The target is CysO-cysteine peptidase: MLTITQALHDQIVAHARQDHPDEACGVVAGPVGSGRPERFIPMLNAARSPTFYEFDSGDLLKLYREMDDRDEEPVVIYHSHTATEAYPSRTDISYANEPGAHYVLVSTADTDDAGPFQFRSFRIVDGEVTEEEVKIVEAYG

The starting binder is a nanobody, numbered sequentially along its chain: QVQLQESGGGLVQAGGSLRLSCAVSGIKSSRFRSYWYRQAPGKQRELVAIIPFNRRDVYADSAKGRFTISRDNTKNTVYLQMDNLKPEDTAVYYCNAKRNGDGYWGQGTQVTVSS

Predicted starting complex, target first:
């Protein structure tokens, strides 16, 4: 189960809507061992593509150094799909290297500005995908 | 109990190569983030290579083009291939694994590059 604040959920959604029709991507960092997504880190999709996302290697190095300096880890790794449902592609699965993270997908396909859209969370471990429940809260208890 | 054990360090001439190994026990190597760090005498520990969450490898500028991180899940081992070694690469090299707030370090392996 992913527990995430309404504010962070909305930031991920806003990023996905803003970058449409290109895939949006980024990370939400949190304190190591907490399981709490706390710091929203939107990132440039270096592929600039509606069907693929890629982080720049320099941006990734900077991200990992900053998280290490802050005693943080990636709690959520998110990206958007612009034409398909919010389910990880075979490419998404093959590149999933953070088994402890929640992989969040947002679909901007067939959505309006005020309408609901898919916001789904997965665990990806050893190439196996397991969908999990998303619980949205106002604040962590 | 999770344990990491580095090996493959030693003395090598400049321009030479070494392959470091990090044997992982107590958990599958596919179940955690894998890093290589190094620490030279009197310097802060620095990140050398990672396997990031959406790419196979990322390197510090000092390592690009010369070092290659890899993982063999059948042997439960993480590797650092180091080519065209320079005296500046002299350091203790550490593998590090992080999972769900747990961080594990190996004991380190000394790499000494003579000019």
């Amino acid at each position: 189960m992913l527990t995430i604040t309404q504010a962070l959920h909305d930031q991920i959604v806003a990023h996905a809507r803003q970058d449409h029709p290109d895939e949006a991507c980024g990370v939400v960092a949190g304190p190591v061992g907490s399981g709490r997504p706390e710091r929203f880190i939107p990132m440039l999709n270096a592929a600039r593509s509606p069907t693929f996302y890629e982080f720049d290697s320099g941006d990734l190095l900077k991200l990992y150094r900053e998280m290490d300096d802050r005693d943080e880890e990636p709690v959520v790794i998110y990206h958007s799909h612009t034409a398909t449902e919010a389910y990880p592609s075979r490419t998404d699965i093959s590149y999933a290297n953070e088994p402890g993270a929640h992989y969040v997908l947002v679909s901007t396909a067939d959505t309006d500005d005020a309408g609901p859209f898919q916001f789904r969370s997965f665990r990806i471990v050893d190439g196996e995908v397991t969908e999990e429940e998303v619980k949205i809260v106002e604040a962590y208890g | 109990q999770v344990q990491l054990q580095e090996s493959g360090g030693g003395l090598v001439q400049a321009g030479g190569s070494l392959r470091l190994s990090c044997a992982v026990s107590g958990i599958k190597s596919s179940r955690f983030r894998s890093y290589w760090y190094r620490q030279a005498p009197g310097k802060q520990r620095e990140l050398v290579a990672i396997i990031p969450f959406n790419r196979r490898d990322v390197y510090a500028d000092s390592a690009k083009g010369r070092f290659t991180i890899s993982r063999d899940n059948t042997k439960n081992t993480v590797y650092l291939q180091m080519d065209n070694l320079k005296p500046e690469d002299t350091a203790v090299y550490y593998c590090n694994a992080k999972r769900n707030g747990d961080g594990y370090w190996g004991q380190g392996t000394q790499v000494t590059v003579s000019s």

Nothing here has been tested at the bench, so all structures and effects on binding are computed predictions.

Q: Would the R33N+R55S variant be a stronger or a weaker predicted binder than the starting design?

A: Weaker, it seems, and no reliable pose emerges. In the starting binder, R33 in CDR1 forms salt bridges with target E73 and E98, while R55 in CDR2 rests on target L60 and hydrogen-bonds through its backbone to N97. Asparagine cannot make salt bridges, a plausible cost, though neither substitution is tested alone. The starting design remains the current lead.

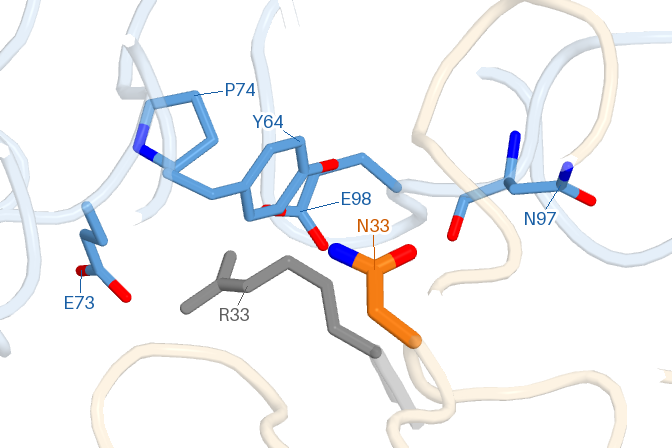
R33N near target E73 and E98, with the old side chain gray, the new one orange and target residues blue. In every panel, a dashed line is a polar contact in that particular model; the discussion ignores those that don't recur across predictions.

Q: True or false: with Y59M, the binder is predicted to bind less well than the current lead.

A: False; it is expected to bind about as well. Tyrosine and methionine at this CDR2 position both just graze target L61, so the ring probably contributes little. The substitution is not kept.

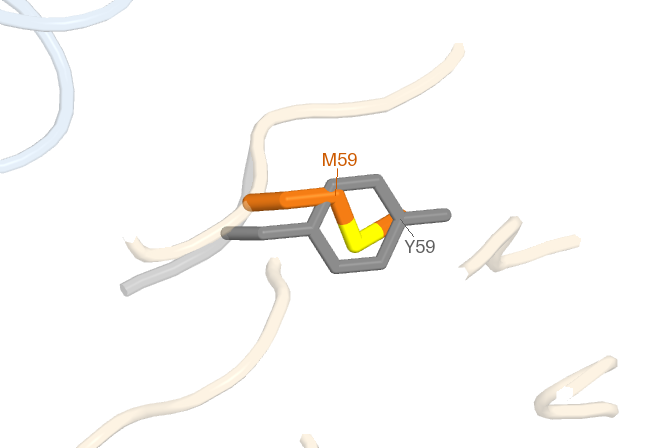
Y59M, with no target residue near enough to draw.

Q: True or false: N54K+R55G weakens the modelled binding.

A: False; predicted binding hardly shifts. In CDR2, K54 keeps the asparagine's packing against target Y53 and F55, adding contact with Y95 and a hydrogen bond to the Y53 backbone. G55 gives up the arginine's contacts with target L60 and N97. Gain and loss may cancel, and the current lead stands.

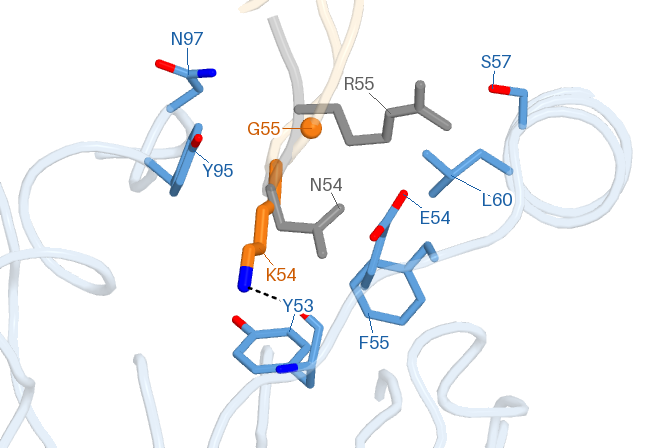
N54K+R55G beside target Y53, F55, L60, Y95 and N97.

Q: Does P52L+G101L give better predicted affinity than the current lead has?

A: Yes, better predicted affinity, and both substitutions carry forward. In CDR2, P52 lay against target L60 and Y64, with a backbone hydrogen bond to N97; L52 packs against Y64 and N97. In CDR3, L101 leans on target V32, which glycine only skimmed.

The pose also moves. Binder F53 leaves target V27 and gains P99, binder N54 meets target N97, and binder S30 and R31 lose their links to target D126. The added nonpolar surface may favor this placement, but the credit cannot be divided between the leucines.

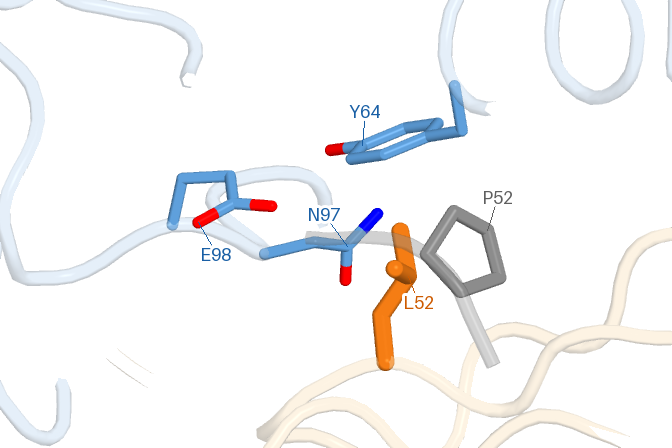
P52L with target Y64, N97 and E98.

Q: Would the N100F+L101M variant be a stronger or a weaker predicted binder?

A: Weaker, it seems, with its placement left uncertain. In the current lead's CDR3, N100 brushes target V32 and E73, and L101 packs against V32. A bulky ring may crowd this edge, or flexible methionine may fit less well than leucine. Neither is kept.

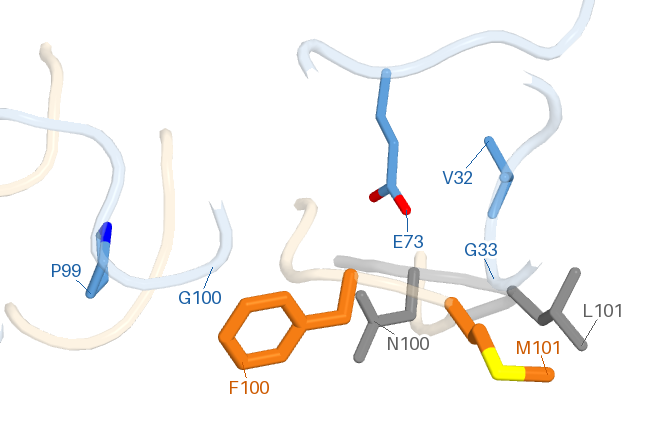
N100F+L101M near target V32, G33 and E73.

Q: True or false: with R33Q+I50V+F53H+V58T, the binder is predicted to bind less well than the current lead.

A: True, far less well; the model cannot dock it convincingly, and it is dropped. Glutamine removes the charge that pairs binder R33 with target E73 and E98. In CDR2, I50 covers target L61 and Y64, F53 lies against E98 and P99, and V58 meets S57, L60 and L61. Their replacements are smaller or more polar, so several supports probably weaken together.

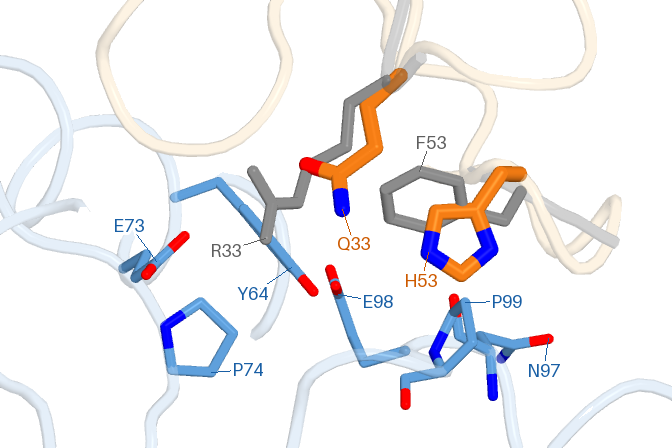
R33Q and F53H among target Y64, E73, E98 and P99.

Q: True or false: N54G makes the nanobody a weaker binder in the prediction.

A: False; computed binding is much the same. Binder N54 hydrogen-bonds to the backbone of target A96 and packs against N97, whereas glycine only brushes N97. Those contacts appear dispensable, but the current lead keeps its asparagine.

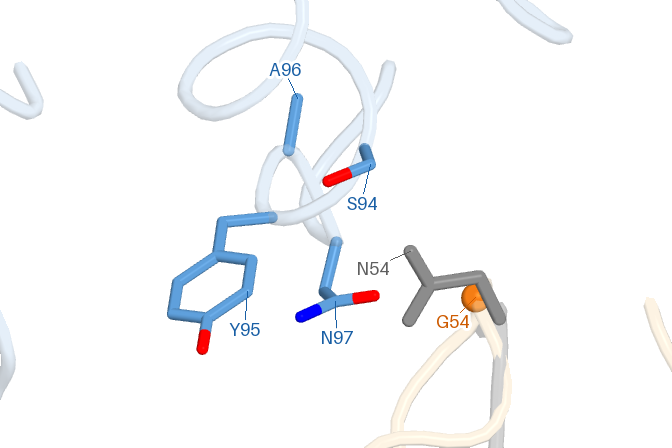
N54G beside target A96 and N97.

Q: Does Y35K+L52N+R56K+D57L improve on the current lead's predicted affinity?

A: No, predicted affinity is far poorer, with no dependable pose, and the candidate is discarded. Binder Y35 in CDR1 and D57 in CDR2 only graze target Y64 and S57, respectively. More may be at stake at binder R56, which hydrogen-bonds to the target F55 backbone and touches N97, and at L52, where polar asparagine could suit the ring of target Y64 poorly.

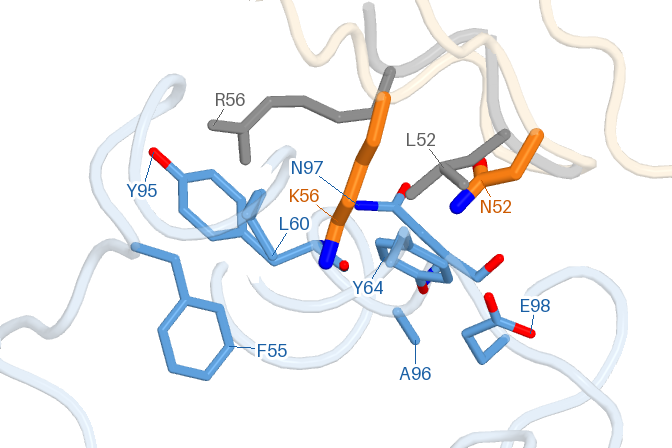
R56K and L52N near target F55, Y64 and N97.

Q: Would the V58L variant be a stronger or a weaker predicted binder?

A: Stronger, it seems, and it becomes the current lead. Leucine meets the same target helix residues as valine, S57, L60 and L61, while binder R56 gains a hydrogen bond to target S57. The longer side chain probably fills this largely nonpolar patch better, and this time the gain belongs to a single substitution.

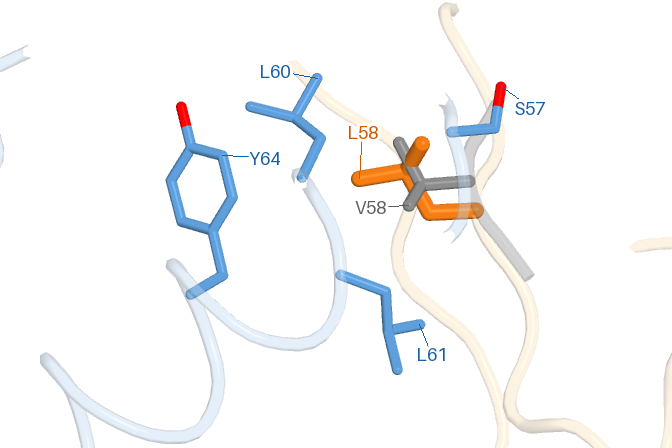
V58L against target S57, L60, L61 and Y64.

Q: True or false: with Y35K+L52I+N54I+Y59L, modelled binding falls below the current lead's.

A: True, far below, and the pose is unresolved. Binder Y35 now packs against target D68, L52 against Y64 and N97, and N54 against N97, while Y59 only skims L61. Lysine could in principle pair with D68, but it removes a broad ring, and isoleucine branches closer to the backbone than leucine does. The cause is not isolated, and nothing is kept.

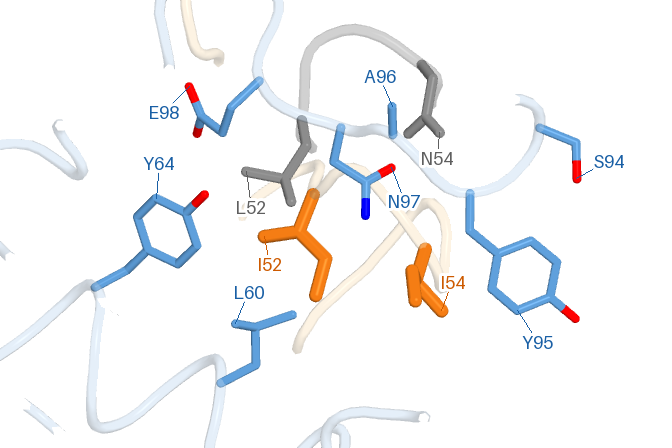
L52I and N54I near target Y64, A96 and N97.

Q: True or false: L52V+L101P weakens predicted binding.

A: True, expected binding becomes much weaker, without a trustworthy pose. Shorter valine may not reach target Y64 and N97 as binder L52 does, while proline may bend CDR3 and spoil the contact with target V32. Both leucines stay.

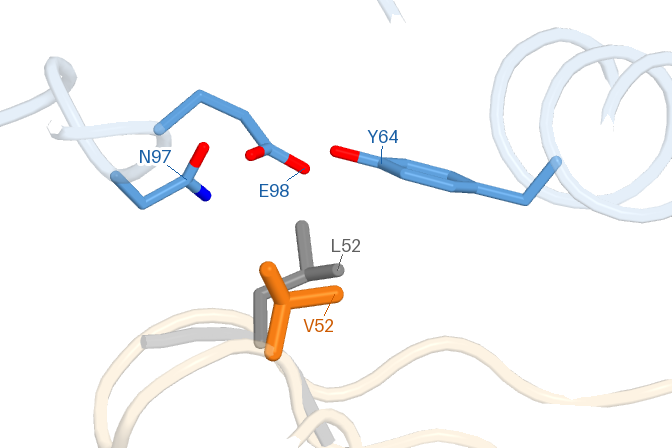
L52V with target Y64, N97 and E98.

Q: Does R55G+N100G give better predicted affinity than the current lead has?

A: Yes, far better predicted affinity, and both glycines carry forward. The contacts explain little of it. Binder position 55 has no lasting target contact before or after, and position 100 still just brushes target V32 and E73. Elsewhere, binder R56 gains packing on target L60, and binder K98 loses packing on target D68. Glycine may let the loops settle with less strain.

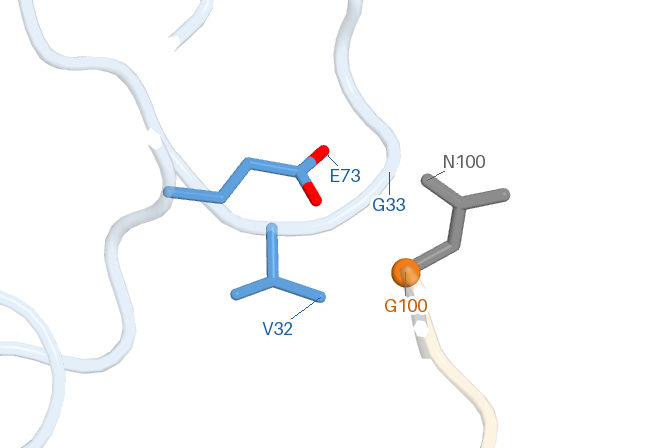
N100G near target V32, G33 and E73.

Q: Would the Y35N+L52Y+F53Y+L58F variant be a stronger or a weaker predicted binder?

A: Much weaker, it seems, with no credible placement, so it is set aside. Asparagine is probably too short to copy binder Y35, which packs against and hydrogen-bonds to target D68. Aromatic rings may overfill the spaces of binder L52, by target Y64 and N97, and L58, along the helix from S57 to Y64. F53Y adds a hydroxyl where the ring meets target N97, E98 and P99.

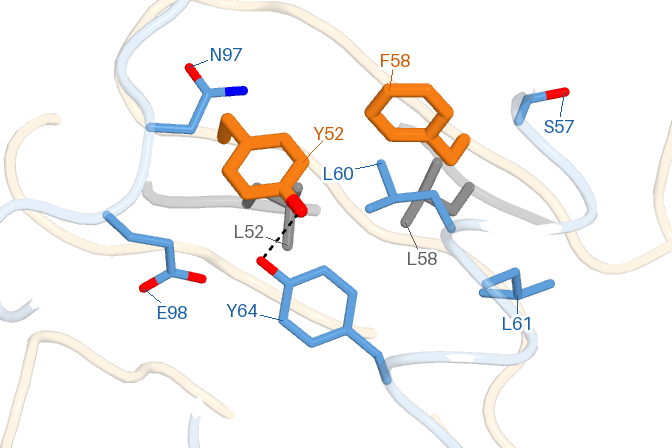
L58F and L52Y beside target L60, L61, Y64 and N97.

Q: True or false: with R31D+N54K+R56L+G103D, the binder is predicted to bind less well than the current lead.

A: False; it is expected to bind better, and all four carry forward. Binder K54 retains packing on target N97 and adds a hydrogen bond to the I93 backbone. L56 trades the arginine's hydrogen bonds to target F55 and S57, and its contact with L60, for packing on N97, which binder F53 leaves. Positions 31 in CDR1 and 103 in CDR3 make no sustained target contact either way. The CDR2 changes may account for the gain, though N54K brought none alongside R55G in the earlier pose.

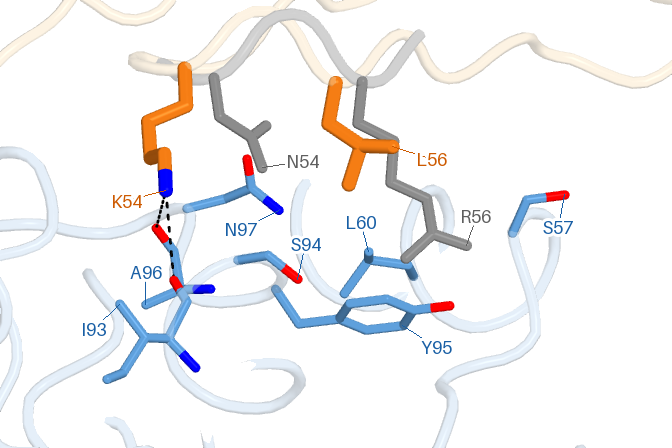
N54K and R56L near target S57, L60, I93 and N97.

Q: True or false: L52M+F53I+K98M+G100R makes the nanobody a weaker binder in the prediction.

A: True, modelled binding becomes far weaker, and the candidate is dropped. Binder M52 keeps target Y64 but loses N97, and I53 loses the ring's hold on target E98 and P99. In CDR3, uncharged M98 still touches target D68 but forfeits the salt bridge. Binder R100 gains packing on target V32, apparently too little to compensate. Binder Y35, K54 and L58 also lose contacts with target D68, I93 and Y64, respectively.

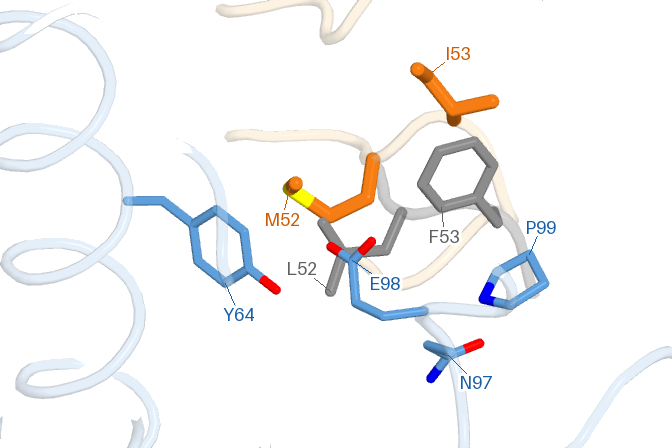
L52M and F53I with target Y64, N97, E98 and P99.

Q: Does K28T give better predicted affinity than the current lead has?

A: No, predicted affinity is about equal. Neither lysine nor threonine at this CDR1 position stays in contact with the target, which probably explains the indifference. It is not kept.

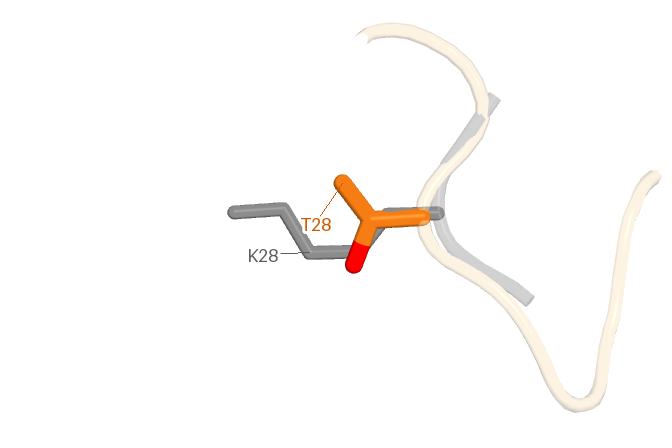
K28T, with no target residue close enough to show.

The best design overall combines R31D+P52L+N54K+R55G+R56L+V58L+N100G+G101L+G103D. It has a confidently modelled interface and is predicted to bind far better than the starting nanobody.

Its sequence is: QVQLQESGGGLVQAGGSLRLSCAVSGIKSSDFRSYWYRQAPGKQRELVAIILFKGLDLYADSAKGRFTISRDNTKNTVYLQMDNLKPEDTAVYYCNAKRGLDDYWGQGTQVTVSS

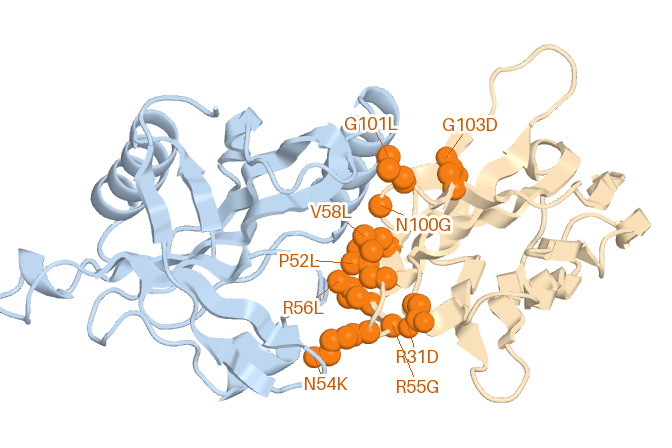
The final complex, with the target pale blue, the binder pale orange and side chains that differ from the start as orange spheres.

Against this target, the predictions favor aliphatic side chains over the helix bearing L60, L61 and Y64, supplied by binder framework L47 and by I50, L52 and L58. Leucine at 58 has the most direct support. Beside the helix, the target loop from N97 to P99 takes binder L52, L56 and the ring of F53, while K54 reaches the target I93 backbone.

The target's acidic residues are met by positive charges, with binder R33 at target E98 and binder K98 at target D68, where Y35 adds a hydrogen bond. Binder L101 covers target V32. Glycines at 55 and 100 are favored as a pair, while positions 28, 54 and 59 tolerate the single substitutions tried.

The predictions argue against neutralizing R33 or K98, replacing Y35, F53 or L52, and putting bulky side chains at 100. Those changes all came with other substitutions, so each warning is an inference from combined results.